# Mutating an antibody Fv against the phosphohistidine phosphatase SixA

The target was SixA from a Planctomycetota bacterium: MTGHSGIGAARIPHGEADGLATPVPRLHGHVSTRWQGAIMQVYLVRHAIAAPREAGFVDDAARELTPIGMKKMRRNAEALRRLGVALDEVWTSPLVRARQTAEILAQGLGGKSPVKVVAALEPGGTFEDLRARLAGHARLSAVALVGHEPGMSELAGFLTGAGRSLMFRFKKGAVALMEIDDFSSPVRGELCWFLTPKMMGLMAGR

The starting design was an antibody Fv: VH: QVQLVQSGAEVKKPGASVKVSCKASGYISTNDDIHWVRQAPGQGLEWMGEIGLGYGGTNYNEKFKSRVTMTRDTSTSTVYMELSSLRSEDTAVYYCARENKSFILDLWGQGTTVTVSS VL: DIQMTQSPSSLSASVGDRVTITCRASQGVKSSLAWYQQKPGKAPKLLIYSASKLQTGVPSRFSGSGSGTDFTFTISSLQPEDIATYYCQQYLILPYTFGQGTKLEIK

Predicted complex (target, then binder):
Amino acid sequence: MTGHSGIGAARIPHGEADGLATPVPRLHGHVSTRWQGAIMQVYLVRHAIAAPREAGFVDDAARELTPIGMKKMRRNAEALRRLGVALDEVWTSPLVRARQTAEILAQGLGGKSPVKVVAALEPGGTFEDLRARLAGHARLSAVALVGHEPGMSELAGFLTGAGRSLMFRFKKGAVALMEIDDFSSPVRGELCWFLTPKMMGLMAGR
Amino acid sequence: QVQLVQSGAEVKKPGASVKVSCKASGYISTNDDIHWVRQAPGQGLEWMGEIGLGYGGTNYNEKFKSRVTMTRDTSTSTVYMELSSLRSEDTAVYYCARENKSFILDLWGQGTTVTVSS
Amino acid sequence: DIQMTQSPSSLSASVGDRVTITCRASQGVKSSLAWYQQKPGKAPKLLIYSASKLQTGVPSRFSGSGSGTDFTFTISSLQPEDIATYYCQQYLILPYTFGQGTKLEIK
Repeated sequence: MTGHSGIGAARIPHGEADGLATPVPRLHGHVSTRWQGAIMQVYLVRHAIAAPREAGFVDDAARELTPIGMKKMRRNAEALRRLGVALDEVWTSPLVRARQTAEILAQGLGGKSPVKVVAALEPGGTFEDLRARLAGHARLSAVALVGHEPGMSELAGFLTGAGRSLMFRFKKGAVALMEIDDFSSPVRGELCWFLTPKMMGLMAGR
Repeated sequence: QVQLVQSGAEVKKPGASVKVSCKASGYISTNDDIHWVRQAPGQGLEWMGEIGLGYGGTNYNEKFKSRVTMTRDTSTSTVYMELSSLRSEDTAVYYCARENKSFILDLWGQGTTVTVSS
Repeated sequence: DIQMTQSPSSLSASVGDRVTITCRASQGVKSSLAWYQQKPGKAPKLLIYSASKLQTGVPSRFSGSGSGTDFTFTISSLQPEDIATYYCQQYLILPYTFGQGTKLEIK
């Protein structure tokens, strides 16, 4: 699926009713400078706050988001919506906490983006497996990848070409945007921004 | 019951266009992608492209990109594939198929026979 | 595009025989490979996904294995209703591509 939907010159209004807000500028700085239009926006998302691992717990894959984790992720999705983020697809780790995060994100951005399960996003997944699938879908304009630490930090390093030299720290629910025009190895994408949950909370007008 | 039901057989002359419909009945998520695959007589399966039922974004196989258009009507849960400038080698059965969350074509329509003859 | 090559193009076997069909991808597709059964006049039916996982409702005599470029589809004990053409398909890289098919006949 390739779409040009939603990435245009969207306004990001201040959402609170106090009436003092100045409209933020449109997110126009992410327009591709390449005349061939082959840039994919890749959003790296760490799953939101999940239930802690308990003694005797036998199925880590089934651990769910906490109620507060779900609430905070809805606020993060609202912040992203106000930034004008539009996604063609959301790809997620098969683990429950990641799938729940992906569904909340997709719903908060309009509910029209397919959520797909990609095994390479689970803990221990390899960068090459993910790169191959991204390369096979490079005609998509915008995709979110929902996964885990340290996998998200490692992925950011590999997608920028910095490898393990890049020191990122994704808090639960944090989001980074990469722009990538060539998925051949080595990938050398551009980090456009990185938003912490605290930043997104302030943007959504908690 | 989830089903994909396609429009009936078509006979066309070279140079004409054909528009095949594919209606999702039962529950199909508005987030699902619908793909089109064709099969010429006695031949294998050839992927033509895809469209997001809810999102509307399309991807076309480069072989068909200049002649194919895929559209959808969300109110009727129907997608359409239109192929223009038909040639005799476009004679085939045209299938729609749903892509599930794991990128797998797990539900197929019954097929629509299109015959192009002078 | 990734070319998918099946072998053999056709085969005949007796009820109860073990049947093996191979599929080779021109580039690695990891485990993103499906097997379909198509009976005359019908749409393809998914049997195997992720190279080796059985679709719900598919008899256990069907199995698949492999990864990367080389894949195998097996019917452990051929039944009369298994007369069909079988296709492999990669779904890692667009355009999705299918093998040319293997026509299976029963003696």

All structures and binding effects were computed, and none was tested experimentally. Numbering is sequential along each chain. Binder residues are labeled heavy or light, and all others belong to the target.

In the starting model, heavy F103 in CDR-H3 rested against W91, K116, V118, R133 and H137. Heavy D33 and heavy E99 formed salt bridges with K116, although both lay near the acidic E89. Heavy K101 paired with E103 and made a backbone hydrogen bond to V117. The light chain lay along the target helix from D129 to H137. Each mutant was compared with the reference, the best design so far.

1. Light L94P changed a CDR-L3 leucine whose backbone hydrogen-bonded to that of G136. Predicted affinity increased, and the mutant became the reference. Proline, which has no backbone NH, packed against G136 instead. The pose shifted: heavy N31 gained a hydrogen bond to G111 and heavy Y55 reached L140, while light I93 left G136. The benefit may have come from this repositioning.

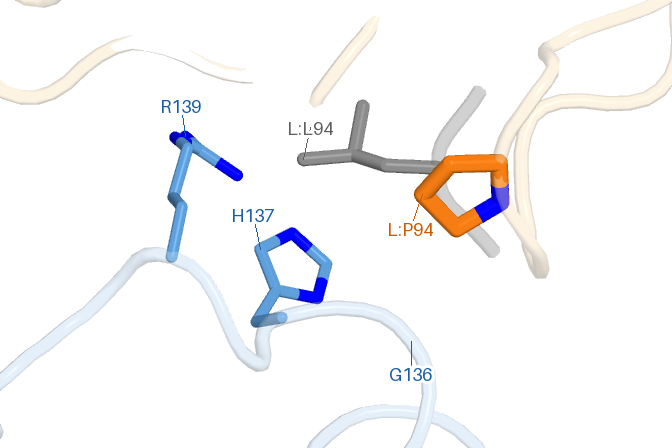
Light L94P is shown near target G136, H137 and R139, with the old side chain gray, the new one orange and target residues blue. Each close-up shows one of several predicted models, with close polar atoms joined by dashes; a bond that most other predictions lack is treated as absent in the text.

2. Heavy G54Y replaced a CDR-H2 glycine that only grazed K112. Predicted affinity decreased sharply, and no reliable pose emerged. The loop, in this sequence context, may not have accommodated a large ring.

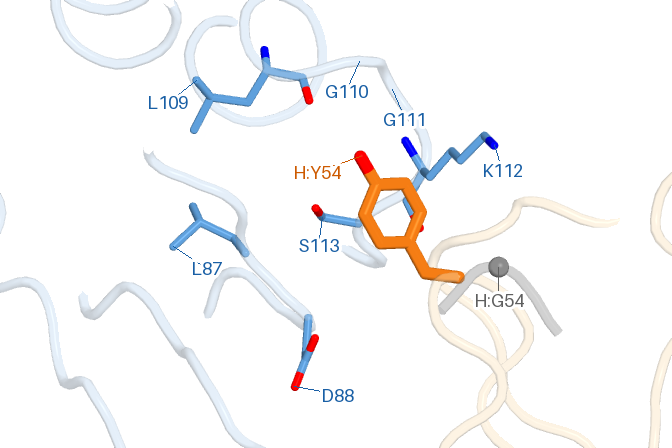
Heavy G54Y is overlaid on the reference pose near target D88 and K112.

3. Heavy Y55I, light Y91E and light P94Y came together. Heavy Y55 had touched D88 and L140 and hydrogen-bonded to E89 and R139, the light Y91 backbone had bonded to R133, and light P94 had met G136. A large decrease in predicted affinity followed, with no dependable placement. Isoleucine cannot make tyrosine's side-chain hydrogen bonds, but any of the mutations could have been responsible.

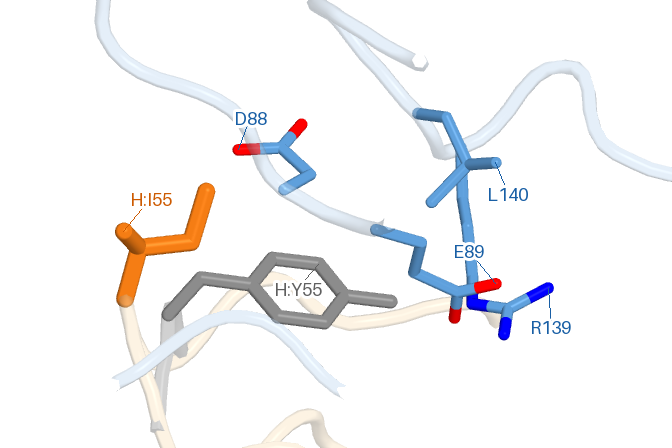
Heavy Y55I is overlaid on the reference pose near target E89 and R139.

4. Heavy N31S shortened a CDR-H1 residue that hydrogen-bonded to the G111 backbone and leaned on K112. Predicted affinity fell steeply, leaving the pose uncertain. Serine was perhaps too short to preserve those contacts.

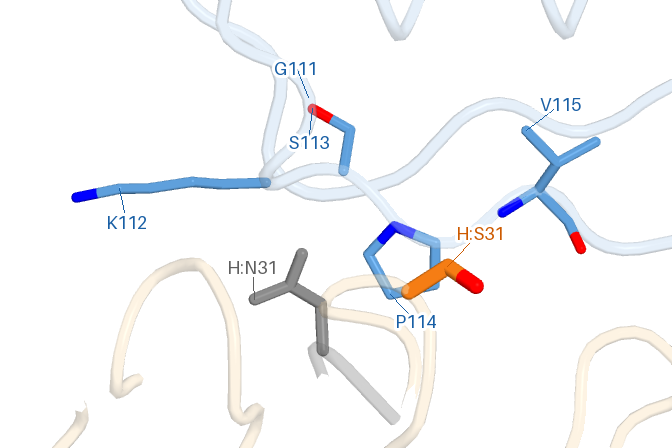
Heavy N31S is overlaid on the reference pose near target G111 and K112.

5. Heavy D33M, heavy F103V and light S32T altered, respectively, a salt-bridge partner of K116 and R139, the ring against W91 and its neighbors, and a hydrogen-bond partner of R133. The mutant had far lower predicted affinity and no settled pose. Lost charge and reduced packing were both plausible causes.

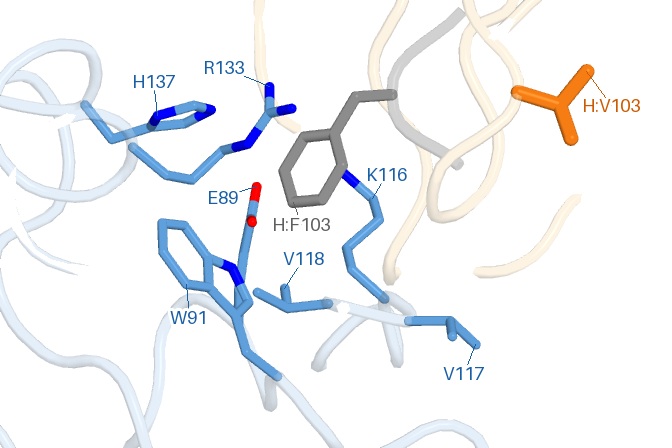
Heavy F103V is overlaid on the reference pose near target W91, V118 and H137.

6. Heavy Y55N, light K30F and light P94F replaced the tyrosine bonded to E89 and R139, a CDR-L1 lysine paired with E128, and the proline on G136. Predicted affinity decreased greatly. The complex was too uncertain for its contacts to explain why.

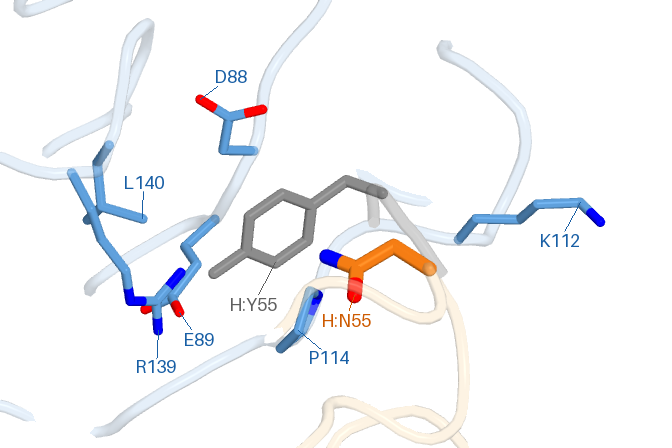
Heavy Y55N is shown near target D88, E89 and R139.

7. Heavy N31D, heavy T58N and light S32W changed residues that had, respectively, bonded to G111, brushed R139 and bonded to R133. Predicted affinity dropped far below the reference's, without a trustworthy pose. Tryptophan may have crowded R133, and aspartate cannot donate a side-chain hydrogen bond as asparagine can, but neither effect was isolated.

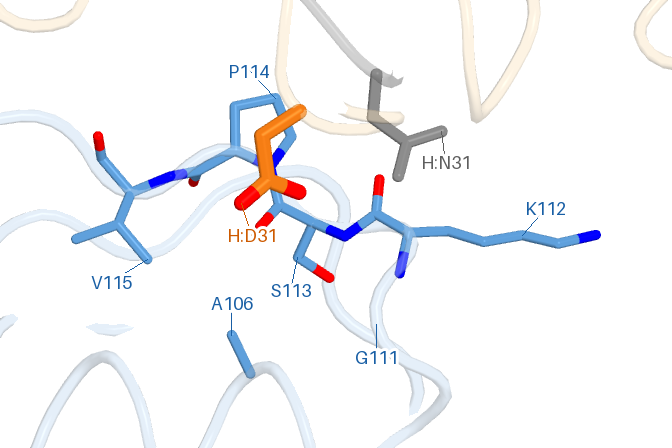
Heavy N31D is overlaid on the reference pose near target G111 and K112.

8. Heavy Y55Q, light L92R and light P94L replaced the tyrosine beside D88, a leucine against A132 and R133, and the proline on G136. The decrease in predicted affinity was large, and the binding geometry was unresolved. Repulsion between the new arginine and R133 was one possible contributor.

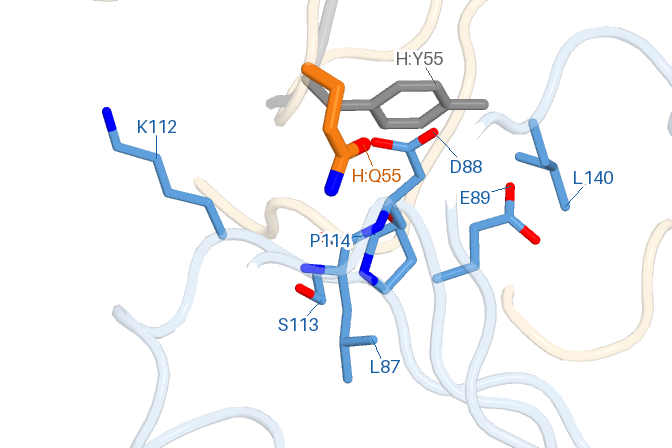
Heavy Y55Q is overlaid on the reference pose near target D88 and E89.

9. Heavy D33W exchanged the aspartate that bridged K116 and R139 while lying near E89. Predicted affinity decreased steeply, and the Fv could not be placed reliably. The salt bridges probably outweighed any repulsion from E89, although tryptophan's bulk may also have hurt.

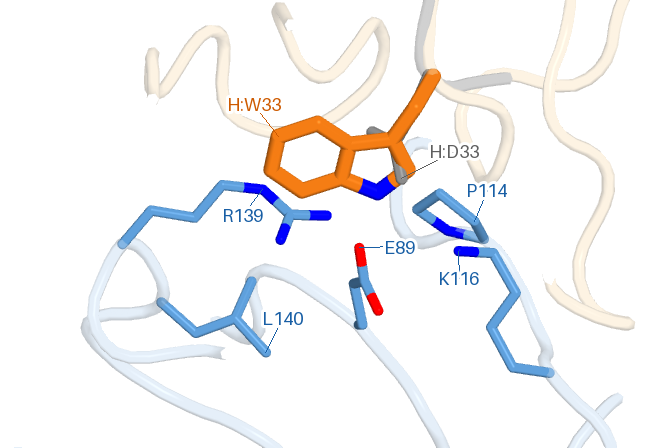
Heavy D33W is overlaid on the reference pose near target E89, K116 and R139.

10. Light L92E put an acid in place of the leucine against A132 and R133. The result was much lower predicted affinity and no clear pose. Although glutamate can pair with arginine, this spot seemed to need nonpolar packing, perhaps against alanine's methyl group and arginine's hydrocarbon stem.

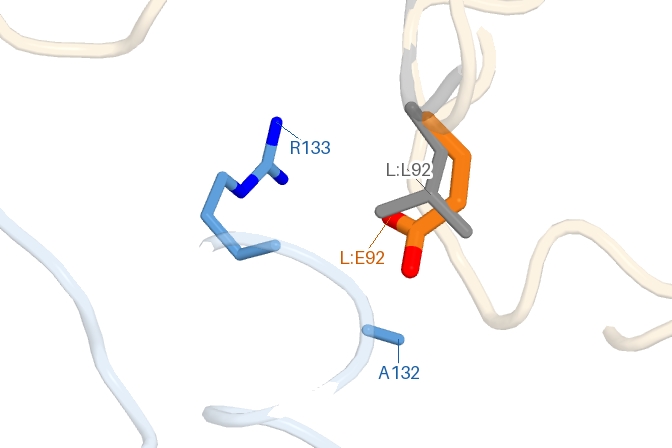
Light L92E is overlaid on the reference pose near target A132 and R133.

11. Light L92T swapped the same leucine, on A132 and R133, for a small polar residue. Predicted affinity again fell sharply, with the pose undetermined. Since threonine is neutral, lost hydrophobic contact offered a better common explanation than charge.

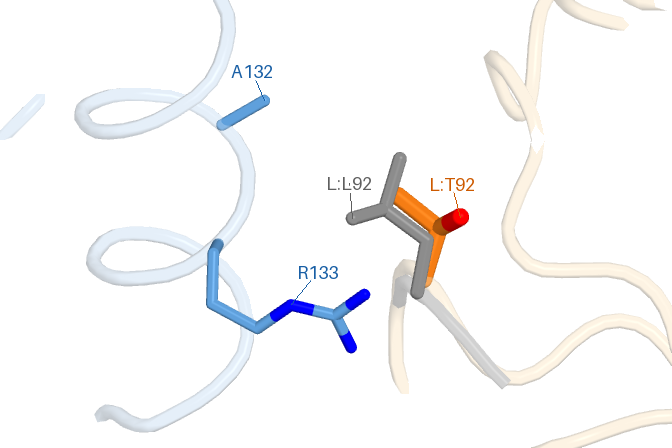
Light L92T is overlaid on the reference pose near target A132 and R133.

12. Light S32D, light Y91F and light L92F all changed neighbors of R133, the first two hydrogen-bonded to it and the last packed against it. Predicted affinity showed a large decrease, and no credible pose was found. Phenylalanine may have fitted poorly in leucine's place, but its effect could not be separated from the others.

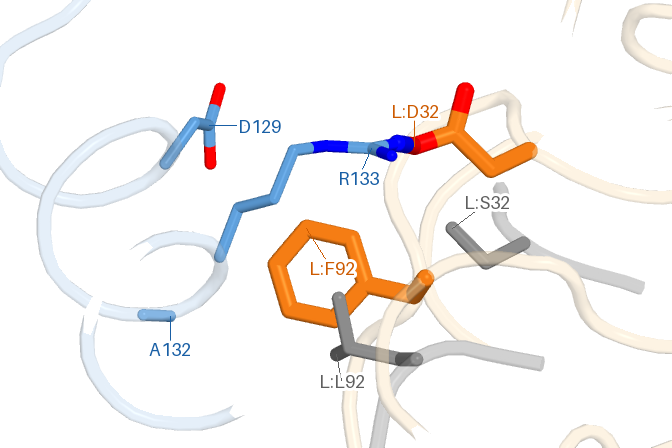
Light L92F and light S32D are shown near target D129, A132 and R133.

13. Heavy N31K, heavy Y55K and light K30G replaced the asparagine on G111 and K112, the tyrosine bonded to E89 and R139, and the lysine paired with E128. Predicted affinity increased, and all three were carried forward. Heavy K31 kept the G111 bond and lay along K112, S113 and P114, while heavy K55 formed a salt bridge with D88. Light G30 scarcely reached D129, and heavy K101 lost its bridge to E103. The new lysine contacts plausibly outweighed the losses, though no single mutation could be credited.

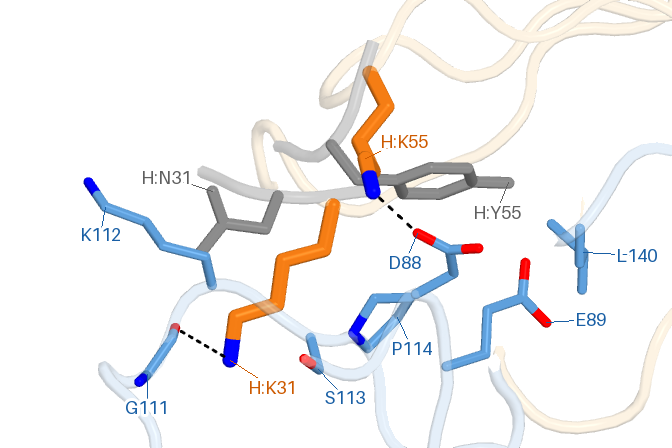
Heavy N31K and heavy Y55K are shown near target D88, G111 and P114.

14. Heavy G52S and heavy G54Y changed two CDR-H2 glycines that had no persistent target contact in the reference. An increase in predicted affinity made this mutant the new reference. Heavy Y54 packed against D88, K112, S113 and P114, heavy S52 made no steady contact, and heavy K101 now lay near the like-charged R99. The same tyrosine had been very costly in mutant 2, so its fit probably depended on heavy S52, the mutations from mutant 13, or both.

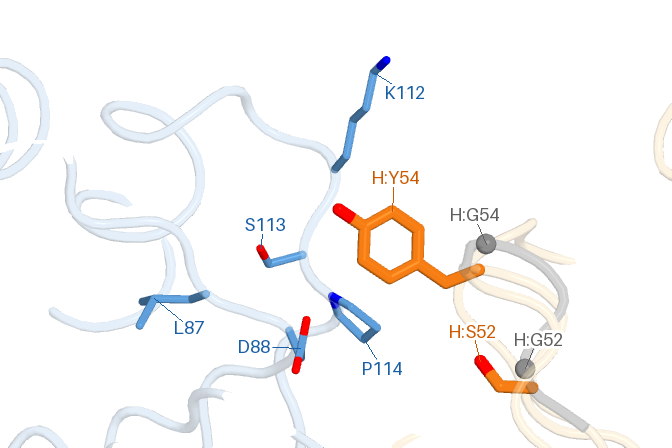
Heavy G54Y and heavy G52S are shown near target D88, K112 and P114.

15. Heavy Y54V and light L92V shrank the ring on D88 and K112 to P114, and the leucine on A132 and R133. Predicted affinity decreased. Heavy V54 only skimmed K112 and P114, whereas light V92 kept both partners, and heavy K101 was no longer near R99. Losing the ring's packing seemed the likelier cause.

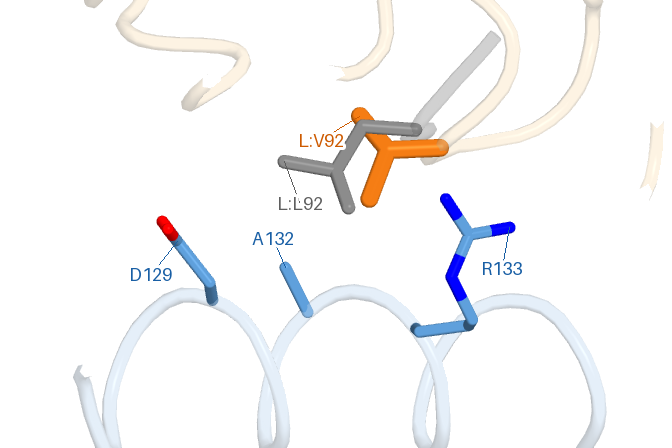
Light L92V is shown near target A132 and R133.

16. Light G30F and light P94G replaced the glycine at the edge of D129 and the proline on G136. Predicted affinity was greatly reduced, and the model gave no firm pose. Added bulk in CDR-L1 or added flexibility in CDR-L3 could have been responsible.

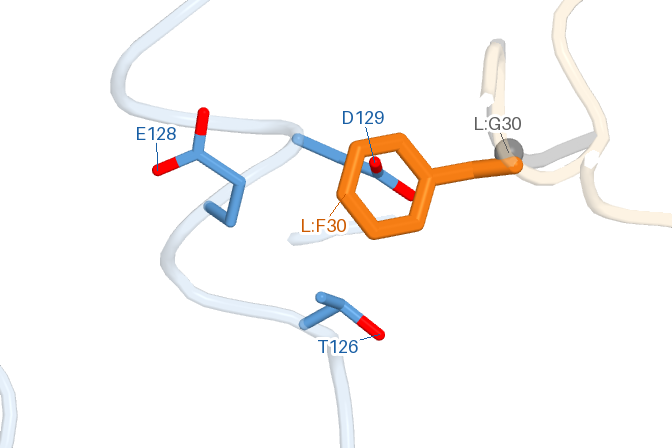
Light G30F is overlaid on the reference pose near target E128 and D129.

17. Heavy F103L and light P94I changed the ring contacting W91, K116, V118, R133 and H137, and the proline on G136. Predicted affinity decreased sharply. Heavy L103 retained only K116 and R133, while light I94 still touched G136. Heavy E50 lost a salt bridge to R139 and light S32 its bond to R133, although heavy K101 left R99 and regained E103. Leucine probably underfilled the ring's site, but removing the proline may also have mattered.

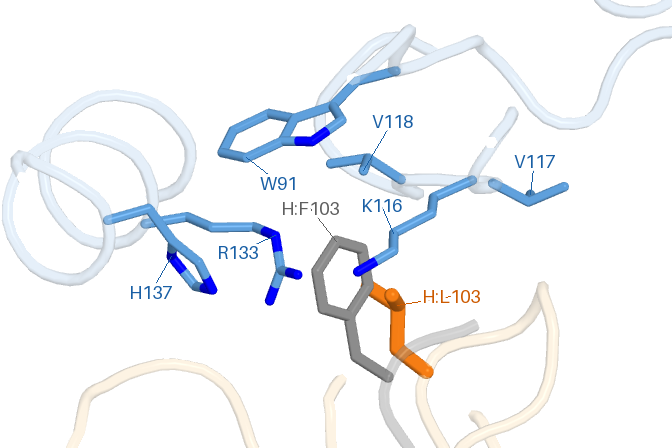
Heavy F103L is shown near target W91, K116, V118, R133 and H137.

The best design overall was mutant 14: VH: QVQLVQSGAEVKKPGASVKVSCKASGYISTKDDIHWVRQAPGQGLEWMGEISLYKGGTNYNEKFKSRVTMTRDTSTSTVYMELSSLRSEDTAVYYCARENKSFILDLWGQGTTVTVSS VL: DIQMTQSPSSLSASVGDRVTITCRASQGVGSSLAWYQQKPGKAPKLLIYSASKLQTGVPSRFSGSGSGTDFTFTISSLQPEDIATYYCQQYLIPPYTFGQGTKLEIK

It carried heavy N31K, G52S, G54Y and Y55K with light K30G and L94P. Its predicted affinity was far higher than the starting design's, and its interface was modeled with confidence.

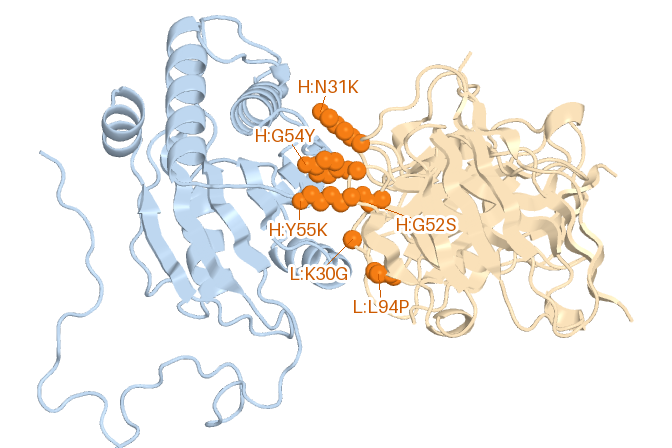
The final complex is shown with the target pale blue, the binder pale orange and side chains that differ from the start as orange spheres.

For this target, the predictions favored an aromatic ring at heavy 103 against W91, V118 and H137, with acids at heavy 33, 50 and 99 to meet K116 and R139. Along D88 and the G111 to P114 loop, they favored lysines at heavy 31 and 55 and, in that background with heavy S52, a tyrosine at heavy 54. Against the helix, they favored a small hydrogen-bonding residue at light 32, leucine at light 92 and proline at light 94, the only gain traced to a single mutation. Backbone hydrogen bonds from heavy K101 to V117 and light Y91 to R133 also supported the interface.

Single mutations argued against serine at heavy 31, tryptophan at heavy 33 and polar residues at light 92. Combined mutations suggested, less firmly, avoiding smaller aliphatic replacements for the rings at heavy 54 and 103.